Client: My target is an LTXXQ motif family protein from Telmatospirillum siberiense: MLSADRAERRIRELHEKLGITQEQEGLWGTVAQTMRDNGKTFETSMADRSARLKDKNLTAVDDLKSFQVIADQHADGLKRLIPAFEELYAAMTPDQQKRADHVFGEHQRHAHMSHM

My starting binder is an antibody Fv, numbered sequentially along each chain: VH: EVKLHQSGAELVNPGASVKISCKAPGYGSTLLLAEWVKQRPGHGLEWIGEIRTRSGKTNYNEKFKDKATFTADTSSNTAYMQLSSLTSDDSAVYYCAKGRLYYWGQGTTVTVSS VL: DIELTQSPSSMYASLGERVTITCKASQDINNKLNWFQQKPGKSPKTLIYHATTLMDGVPSRFSGSGSGQDYSLIISSLEFEDMGIYYCLQHYSLPYTFGGGTKLELK

Predicted structure:
């Protein structure tokens, strides 16, 4: 899940890397707006978690529950992003789809590696 | 390589209906846009229309609007075309294609008996 | 509806010959043109999309050119397996329409 500032940078990056055409801008707009909305939700949740971490009465169970909220929001964000991206992907040429598959493969590898 | 698998040949009576399936095999080969094409001997290729499988949104060639109906089942990665009120003019090979006609199925022959 | 006129409707050519097939649109279609090959008894195979871009696995002897209303498919050196019928299709405006086809036979 990307913060609001990182979401805007990623949106610009993807627009260029995927070679979004004039005809595709409407479908891209839906994808981009979903990414922005997800970024705002993530930013709000991280601020809320930061405030909770200042509470000296925070239990281990409370901490796990706060992490679960963030994980659930990430899943919900993907649930909204996937249909928007599928509509864009269906309008892509084979070359654009190949680029998209590569770009998203790289992103998943970086996210996976960040847990290590 | 993308492969689309269409249902088998149909021999049907005039006035009947037939439903042709088009399935993209395996995971990672999602059928998001299915296009349908008719081919009769001596008549070349005709675009019937398309369906966006997630939304169910369709575009029909006006010529086929009252003949063909598109549906999709995203859980089985399958698109369908139903042809109704069949006549001898509907005897043809019907193709599905993935994307903007980038990858084609093997075709389904429909023969309407006289 | 946008009409696509292919020329010639049929032709004979020798192995190694350069072959050109044309597709003329009734209006500007902004390179939204695909080329297909259909061999006897087989389904169509997409060779080229957006007028000039080869599909993966298509031999480099195939190329596409043109813009506006006038498009061409070129086979630089004809091979035996290139026999069949070639179609163009426009996807600029609904309904999408095909050309009438060009049958390519060995001389």
């Amino acid at each position: 899940m990307l913060s609001a500032d990182r979401a805007e940078r990623r949106i610009r990056e993807l627009h260029e890397k995927l070679g979004i055409t004039q005809e595709q801008e409407g479908l891209w707009g839906t994808v981009a707006q979903t990414m922005r909305d997800n970024g705002k939700t993530f930013e709000t949740s991280m601020a809320d978690r930061s405030a909770r971490l200042k509470d000296k009465n925070l239990t281990a169970v409370d901490d796990l529950k706060s992490f679960q909220v963030i994980a659930d929001q990430h899943a919900d964000g993907l649930k909204r992003l996937i249909p928007a991206f599928e509509e864009l992907y269906a309008a892509m040429t084979p070359d654009q789809q190949k680029r998209a598959d590569h770009v998203f493969g790289e992103h998943q590898r970086h996210a996976h590696m960040s847990h290590m | 390589e993308v492969k689309l698998h269409q249902s088998g040949a149909e021999l049907v009576n005039p006035g009947a209906s037939v439903k042709i399936s088009c399935k993209a095999p395996g995971y990672g080969s999602t059928l998001l846009l299915a296009e349908w094409v008719k081919q009769r001997p001596g008549h070349g290729l005709e675009w019937i229309g398309e369906i966006r499988t997630r939304s169910g949104k369709t575009n029909y060639n006006e010529k086929f609007k009252d003949k063909a109906t598109f549906t999709a089942d995203t859980s089985s990665n399958t698109a369908y075309m139903q042809l109704s009120s069949l006549t001898s003019d509907d005897s043809a090979v019907y193709y599905c294609a993935k994307g903007r006609l980038y990858y084609w199925g093997q075709g389904t022959t429909v023969t309407v008996s006289s | 509806d946008i009409e696509l006129t292919q020329s010639p409707s049929s032709m004979y050519a020798s192995l190694g010959e350069r072959v050109t097939i044309t597709c003329k649109a009734s209006q500007d279609i902004n390179n939204k043109l695909n080329w297909f090959q259909q061999k006897p008894g087989k389904s169509p195979k997409t060779l080229i999309y957006h007028a000039t871009t080869l599909m993966d696995g298509v031999p480099s002897r195939f190329s596409g050119s043109g813009s506006g209303q006038d498009y061409s498919l070129i086979i630089s050196s004809l091979e035996f397996e290139d026999m069949g019928i070639y179609y163009c299709l426009q996807h600029y405006s609904l309904p999408y329409t095909f050309g009438g086809g060009t049958k390519l036979e060995l001389k």

Where do they meet?

Consultant: On a mostly helical surface. Heavy Leu32 rests against target Glu86, Tyr89 and Ala90, while heavy Tyr102 and light Tyr49 cover target Thr93 and Pro94. All structures and outcomes here are computed predictions, not measurements. Each variant is compared with the template, the best design so far.

Client: Light N30L changes a CDR-L1 asparagine that grazes target Glu23. How does it alter recognition?

Consultant: Predicted recognition is essentially unchanged, so the template stays. Leucine finds no lasting contact, which suggests a peripheral position.

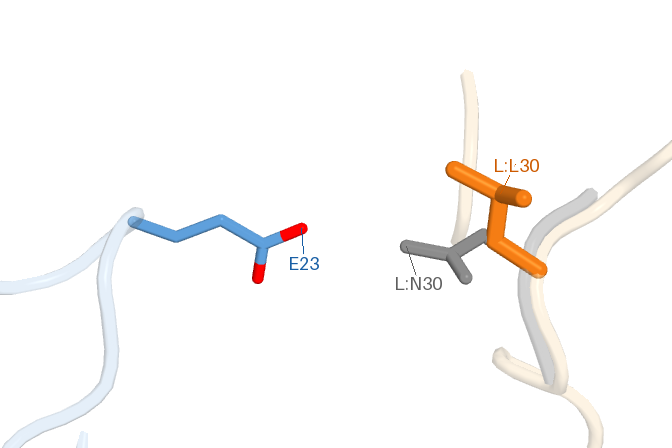
Light N30L near target Glu23, with the old side chain gray, the new one orange and target residues blue. In every panel, a dashed line is a polar contact in that particular model; a bond that most other predictions lack is treated as absent in the text.

Client: Heavy L32I+R52E changes the CDR-H1 leucine on target Glu86, Tyr89 and Ala90, and a CDR-H2 arginine brushing target Glu87 and Ala90. Is this a gain-of-binding variant?

Consultant: No, it loses much of its predicted binding. No reliable pose emerges. Glutamate may be repelled by target Glu87, but the two edits aren't separated here.

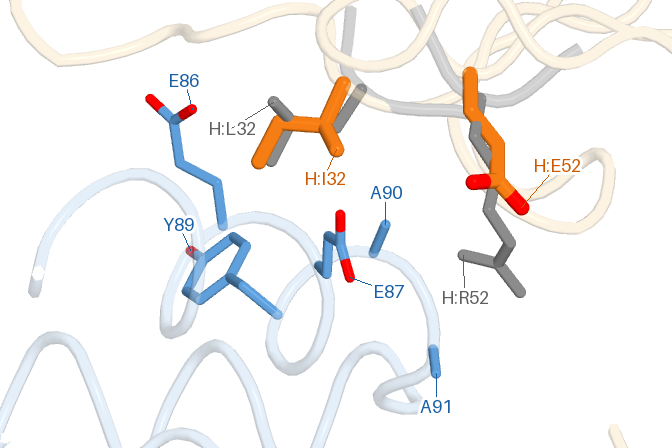
Heavy L32I+R52E with target Glu86, Glu87, Tyr89 and Ala90.

Client: Light Y49N+D56E replaces the framework tyrosine that covers target Thr93 and Pro94 and hydrogen-bonds to the Asp95 backbone, plus a CDR-L2 aspartate paired with target Lys98. Does it cost us anything?

Consultant: Yes, predicted binding falls sharply, and the placement becomes uncertain. Since D56E keeps its charge, I suspect the lost aromatic ring, though either edit could contribute.

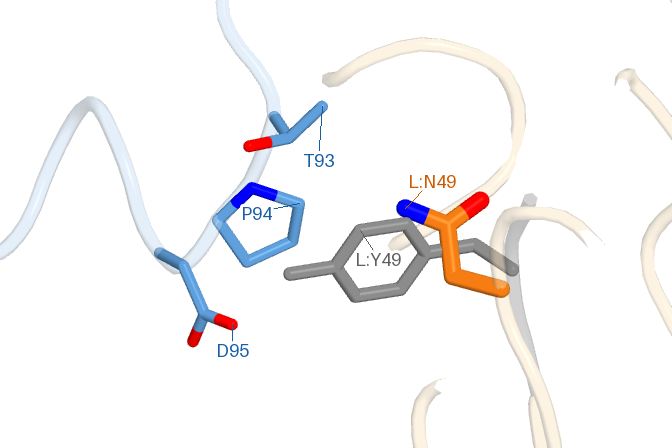
Light Y49N laid onto the earlier pose, with target Thr93, Pro94 and Asp95.

Client: Heavy Y102G removes the CDR-H3 ring lying on target Thr93 and Pro94. Is binding up, down or flat?

Consultant: Far down, in the prediction, with no dependable pose. Glycine probably leaves that patch uncovered and loosens the loop.

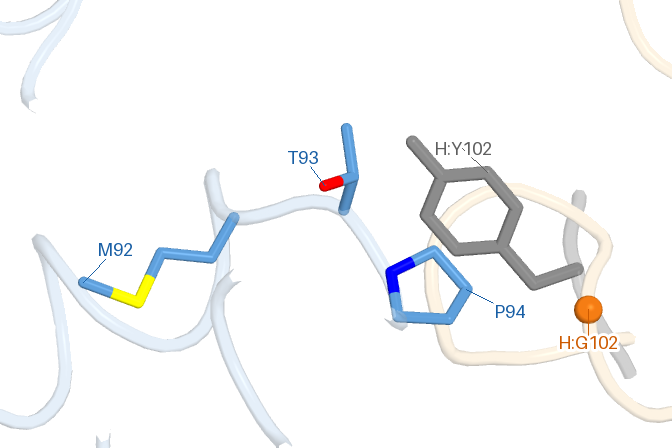
Heavy Y102G with target Met92, Thr93 and Pro94.

Client: In heavy R54W + light H50N, the CDR-H2 arginine starts out salt-bridged to target Glu86, and the CDR-L2 histidine skims target Thr93. Would this be a step backward?

Consultant: No, a large predicted step forward, and it becomes the template. The pose shifts, and heavy Trp54 lies against target Ile82, Phe85 and Phe104, its backbone hydrogen-bonding to Glu86. Light Asn50 has no stable contact.

Heavy Tyr27, Thr30 and Leu33 now reach target Arg109, Asp101 and Tyr89, respectively. Heavy Leu32 leaves target Ala90, and light Tyr49 loses its bond to target Asp95. Burying a broad ring among hydrophobic residues plausibly drives the gain, but this pair of edits can't establish that.

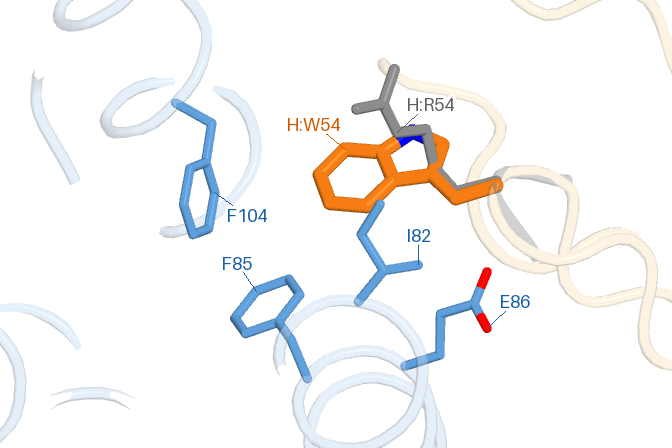
Heavy R54W with target Ile82, Phe85, Glu86 and Phe104, the old binder laid onto the new pose.

Client: Heavy Leu32 now touches target Phe85, Glu86 and Tyr89. Would you keep heavy L32I alone, or drop it?

Consultant: Keep it as the template; predicted binding improves. Isoleucine touches only target Tyr89, so the contacts don't explain the gain. This points to heavy R52E as the earlier problem, although the template has since changed.

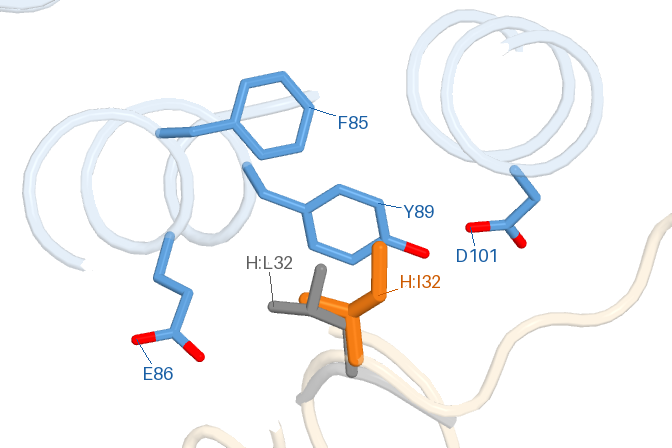
Heavy L32I with target Phe85, Glu86, Tyr89 and Asp101.

Client: Heavy Tyr102 now hydrogen-bonds to the target's Met92 backbone and lies against Thr93, Pro94 and Gln97. How does heavy Y102P alter recognition?

Consultant: Predicted recognition worsens greatly, leaving no convincing pose. Proline offers neither the aromatic face nor the hydroxyl, and may distort the loop.

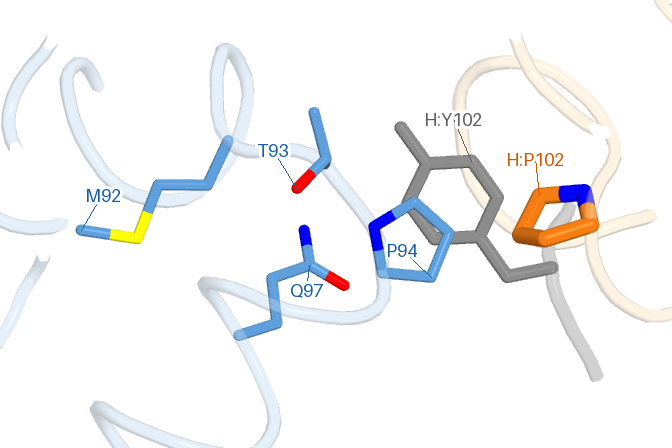
Heavy Y102P with target Met92, Thr93, Pro94 and Gln97.

Client: Heavy L33A shortens a CDR-H1 leucine resting on target Tyr89 and Ala90. Should it count as a gain?

Consultant: No, a large loss is predicted. Alanine only grazes target Ala90. Heavy Arg52 and Thr53 pick up contacts, but heavy Thr30, Trp54 and Lys98 lose theirs with target Asp101, Phe104 and Tyr89, respectively. Leucine's bulk seems to seat the surrounding loops.

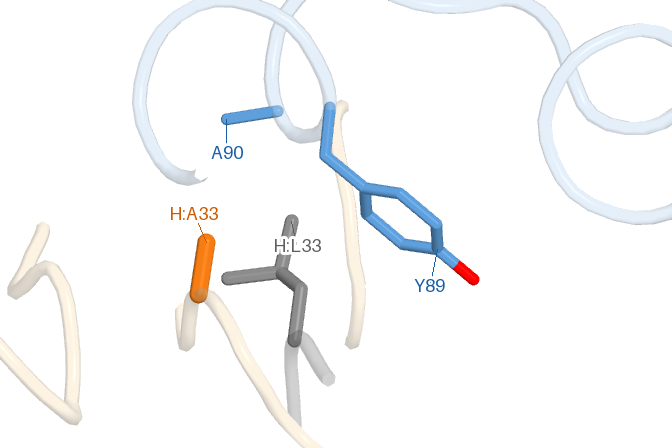
Heavy L33A with target Tyr89 and Ala90.

Client: Heavy W54R puts arginine back where tryptophan meets target Ile82, Phe104 and Glu86. Is there a cost?

Consultant: Yes, a steep one in predicted binding. The pose shifts as arginine touches target Pro83 and regains the Glu86 salt bridge, while heavy Thr30 and Leu33 lose contacts. Light Asn50 is still present, so this isolates the tryptophan's value: hydrophobic packing apparently outweighs the charge pair.

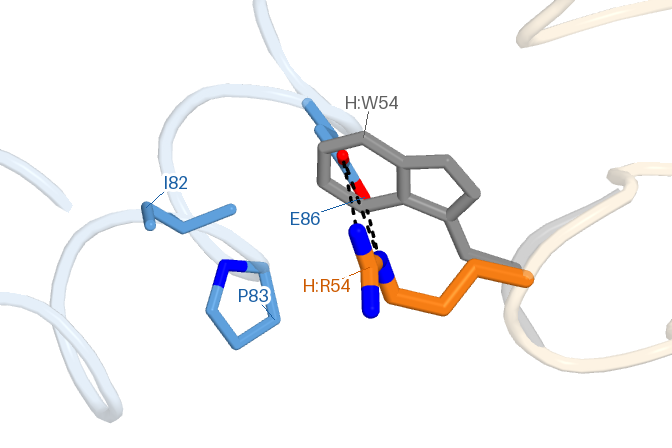
Heavy W54R with target Ile82, Pro83 and Glu86, the old binder laid onto the new pose.

Client: Heavy Lys98, in CDR-H3, hydrogen-bonds to target Tyr89 and salt-bridges to Asp101. Up, down or flat after heavy K98R?

Consultant: Predicted binding is down. Arginine holds neither partner, and heavy Thr30 and Leu33 lose their packing on those same residues. The charge is unchanged, so the bulkier tip probably fits poorly.

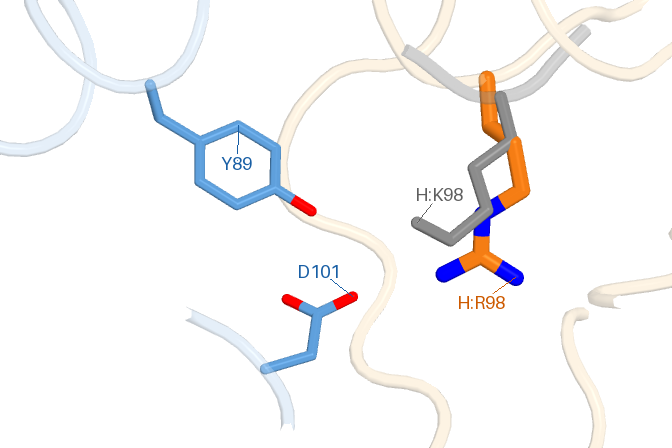
Heavy K98R with target Tyr89 and Asp101.

Client: Next door, heavy Gly99 just reaches target Gln97. Would heavy G99R be a step backward?

Consultant: Yes, modelled binding is far worse, without a trustworthy pose. There may be no room for a long side chain, or the loop may need glycine's flexibility.

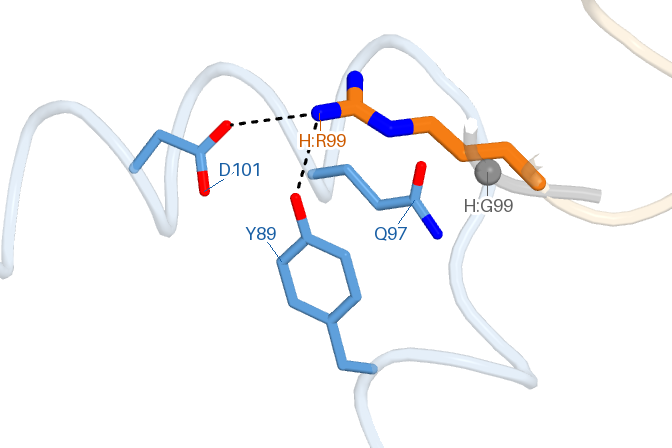
Heavy G99R with target Tyr89, Gln97 and Asp101.

Client: Heavy W54H+Y102F changes the tryptophan on target Ile82 and Phe104, and the tyrosine on target Met92, Thr93, Pro94 and Gln97. Keep or drop?

Consultant: Drop it; predicted binding suffers badly. Histidine hydrogen-bonds to target Glu86 but leaves the hydrophobic patch. Phenylalanine keeps target Thr93 and Pro94, but loses Gln97 and has no hydroxyl for Met92. Heavy Thr30, Leu33 and Lys98 also lose contacts. Either edit, or both, could be responsible.

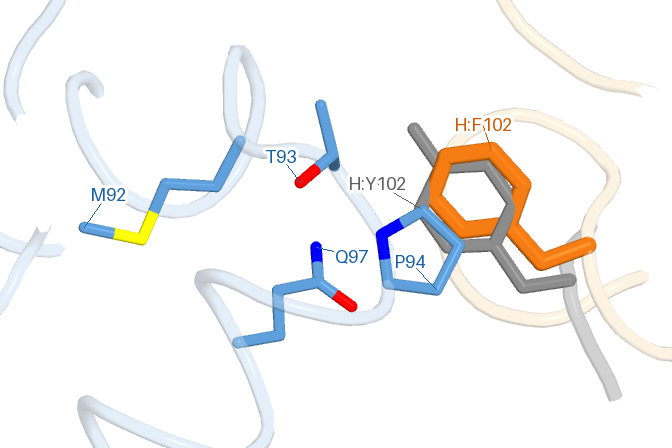
Heavy Y102F with target Met92, Thr93, Pro94 and Gln97.

Client: Heavy Y102R replaces that same tyrosine along the target's Met92 to Gln97 stretch. What happens to recognition?

Consultant: It is predicted to worsen severely, and no clear pose remains. Arginine can donate hydrogen bonds, but probably can't reproduce the ring's fit against target Pro94.

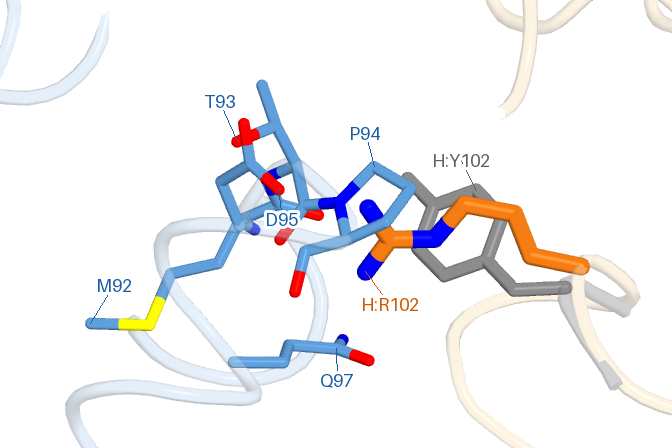
Heavy Y102R laid onto the earlier pose, with target Met92, Thr93, Pro94 and Gln97.

Client: In CDR-H2, heavy Thr53 brushes target Glu86, while heavy Ser55 hydrogen-bonds to it through backbone and side chain. Is heavy T53R+S55H a gain-of-binding variant?

Consultant: No, expected binding drops a long way, and the pose is unresolved. Larger side chains may crowd the turn that holds target Glu86, though I can't apportion the blame.

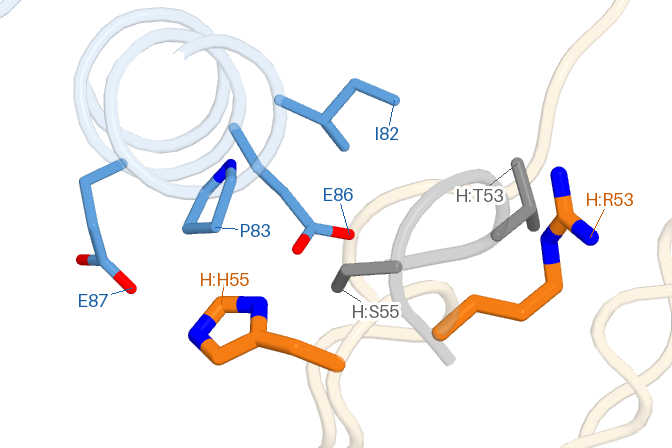
Heavy T53R+S55H with target Ile82, Pro83, Glu86 and Glu87.

Client: Heavy T30L replaces the CDR-H1 threonine against target Asp101. Does it cost us any binding?

Consultant: No, it gains predicted binding and becomes the template. Leucine stays on target Asp101, adds a hydrogen bond to it from its own backbone, and reaches Phe104. The longer nonpolar side chain likely extends the hydrophobic cluster around heavy Trp54.

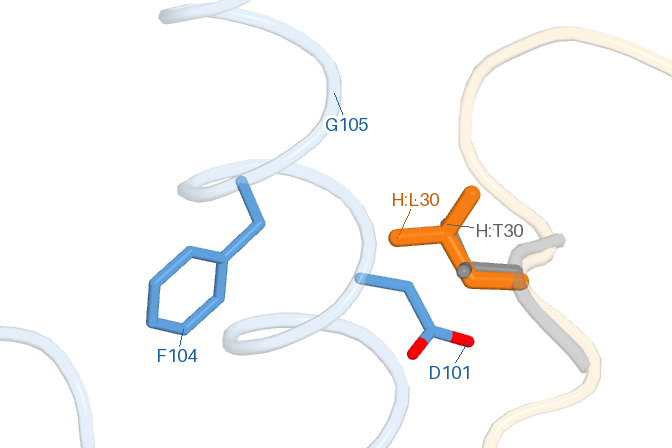
Heavy T30L with target Asp101, Phe104 and Gly105.

Client: In this template, heavy Trp54 touches target Ile82, Phe85, Glu86 and Phe104. Up, down or flat after heavy W54R?

Consultant: Sharply down, as modelled. Arginine returns to target Pro83 and Glu86, the pose shifts, and heavy Leu30 and Leu33 let go of target Asp101 and Tyr89. The new leucine apparently can't make up for the tryptophan.

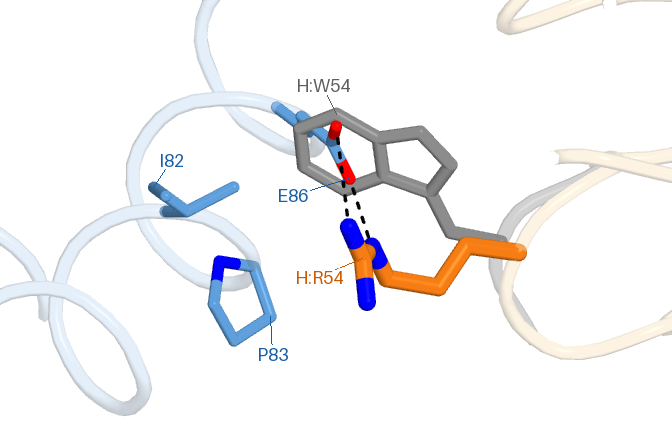
Heavy W54R with target Ile82, Pro83 and Glu86, the old binder laid onto the new pose.

Client: Heavy S55I replaces the serine hydrogen-bonded to target Glu86. Would that set the binder back?

Consultant: Yes, predicted binding worsens greatly. Isoleucine meets target Ile82 and Pro83 but gives up the bonds to Glu86. The added nonpolar contact seems a poor trade for satisfying that carboxylate.

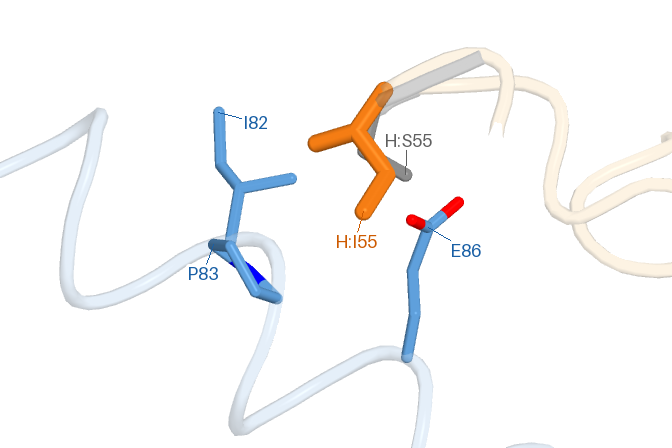
Heavy S55I with target Ile82, Pro83 and Glu86.

Client: Heavy G28S changes a CDR-H1 glycine skimming target Asp101 and His102. Would you keep it?

Consultant: Either way; predicted binding hardly shifts, so the template stays. Serine only grazes target Asp101, presumably from the rim of the interface.

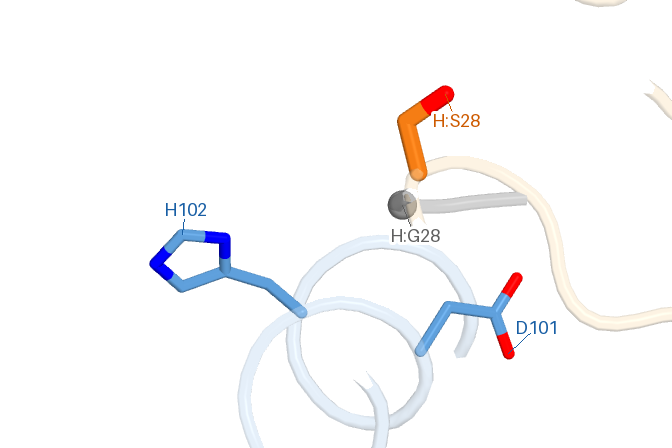
Heavy G28S with target Asp101 and His102.

Client: Which design is best overall?

Consultant: The one carrying heavy T30L+L32I+R54W and light H50N. It has a confidently modelled interface and is predicted to bind far better than the start: VH: EVKLHQSGAELVNPGASVKISCKAPGYGSLLILAEWVKQRPGHGLEWIGEIRTWSGKTNYNEKFKDKATFTADTSSNTAYMQLSSLTSDDSAVYYCAKGRLYYWGQGTTVTVSS VL: DIELTQSPSSMYASLGERVTITCKASQDINNKLNWFQQKPGKSPKTLIYNATTLMDGVPSRFSGSGSGQDYSLIISSLEFEDMGIYYCLQHYSLPYTFGGGTKLELK

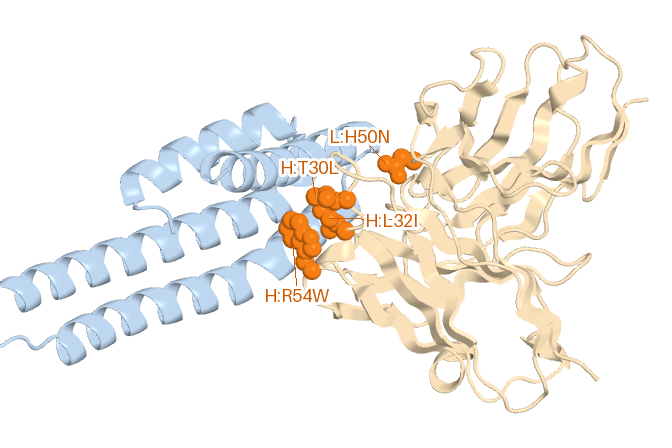
The final complex, target pale blue and binder pale orange, with side chains that differ from the start as orange spheres.

Client: So what does this target want from a binder?

Consultant: The predictions favor hydrophobic cover on three patches. Target Ile82, Phe85 and Phe104 take a large aromatic, heavy Trp54, with heavy Leu30 joining at Phe104. Target Tyr89 takes the aliphatic heavy Ile32 and Leu33. Target Thr93 and Pro94 take the rings of heavy Tyr102 and light Tyr49, with light Met55 alongside.

They also favor closely fitted polar partners: small heavy Ser55 for target Glu86, and heavy Lys98 for target Tyr89 and Asp101. Heavy Arg52 and Lys57 pair with target Glu87, and light Lys32 with target Glu23, though no variant isolates those bridges.

They argue against shrinking heavy Leu33, enlarging heavy Gly99, removing the aromatic rings and, probably, placing an acid near target Glu87. They also discourage trading the tryptophan's packing for a salt bridge, or the serine's hydrogen bonds for extra packing.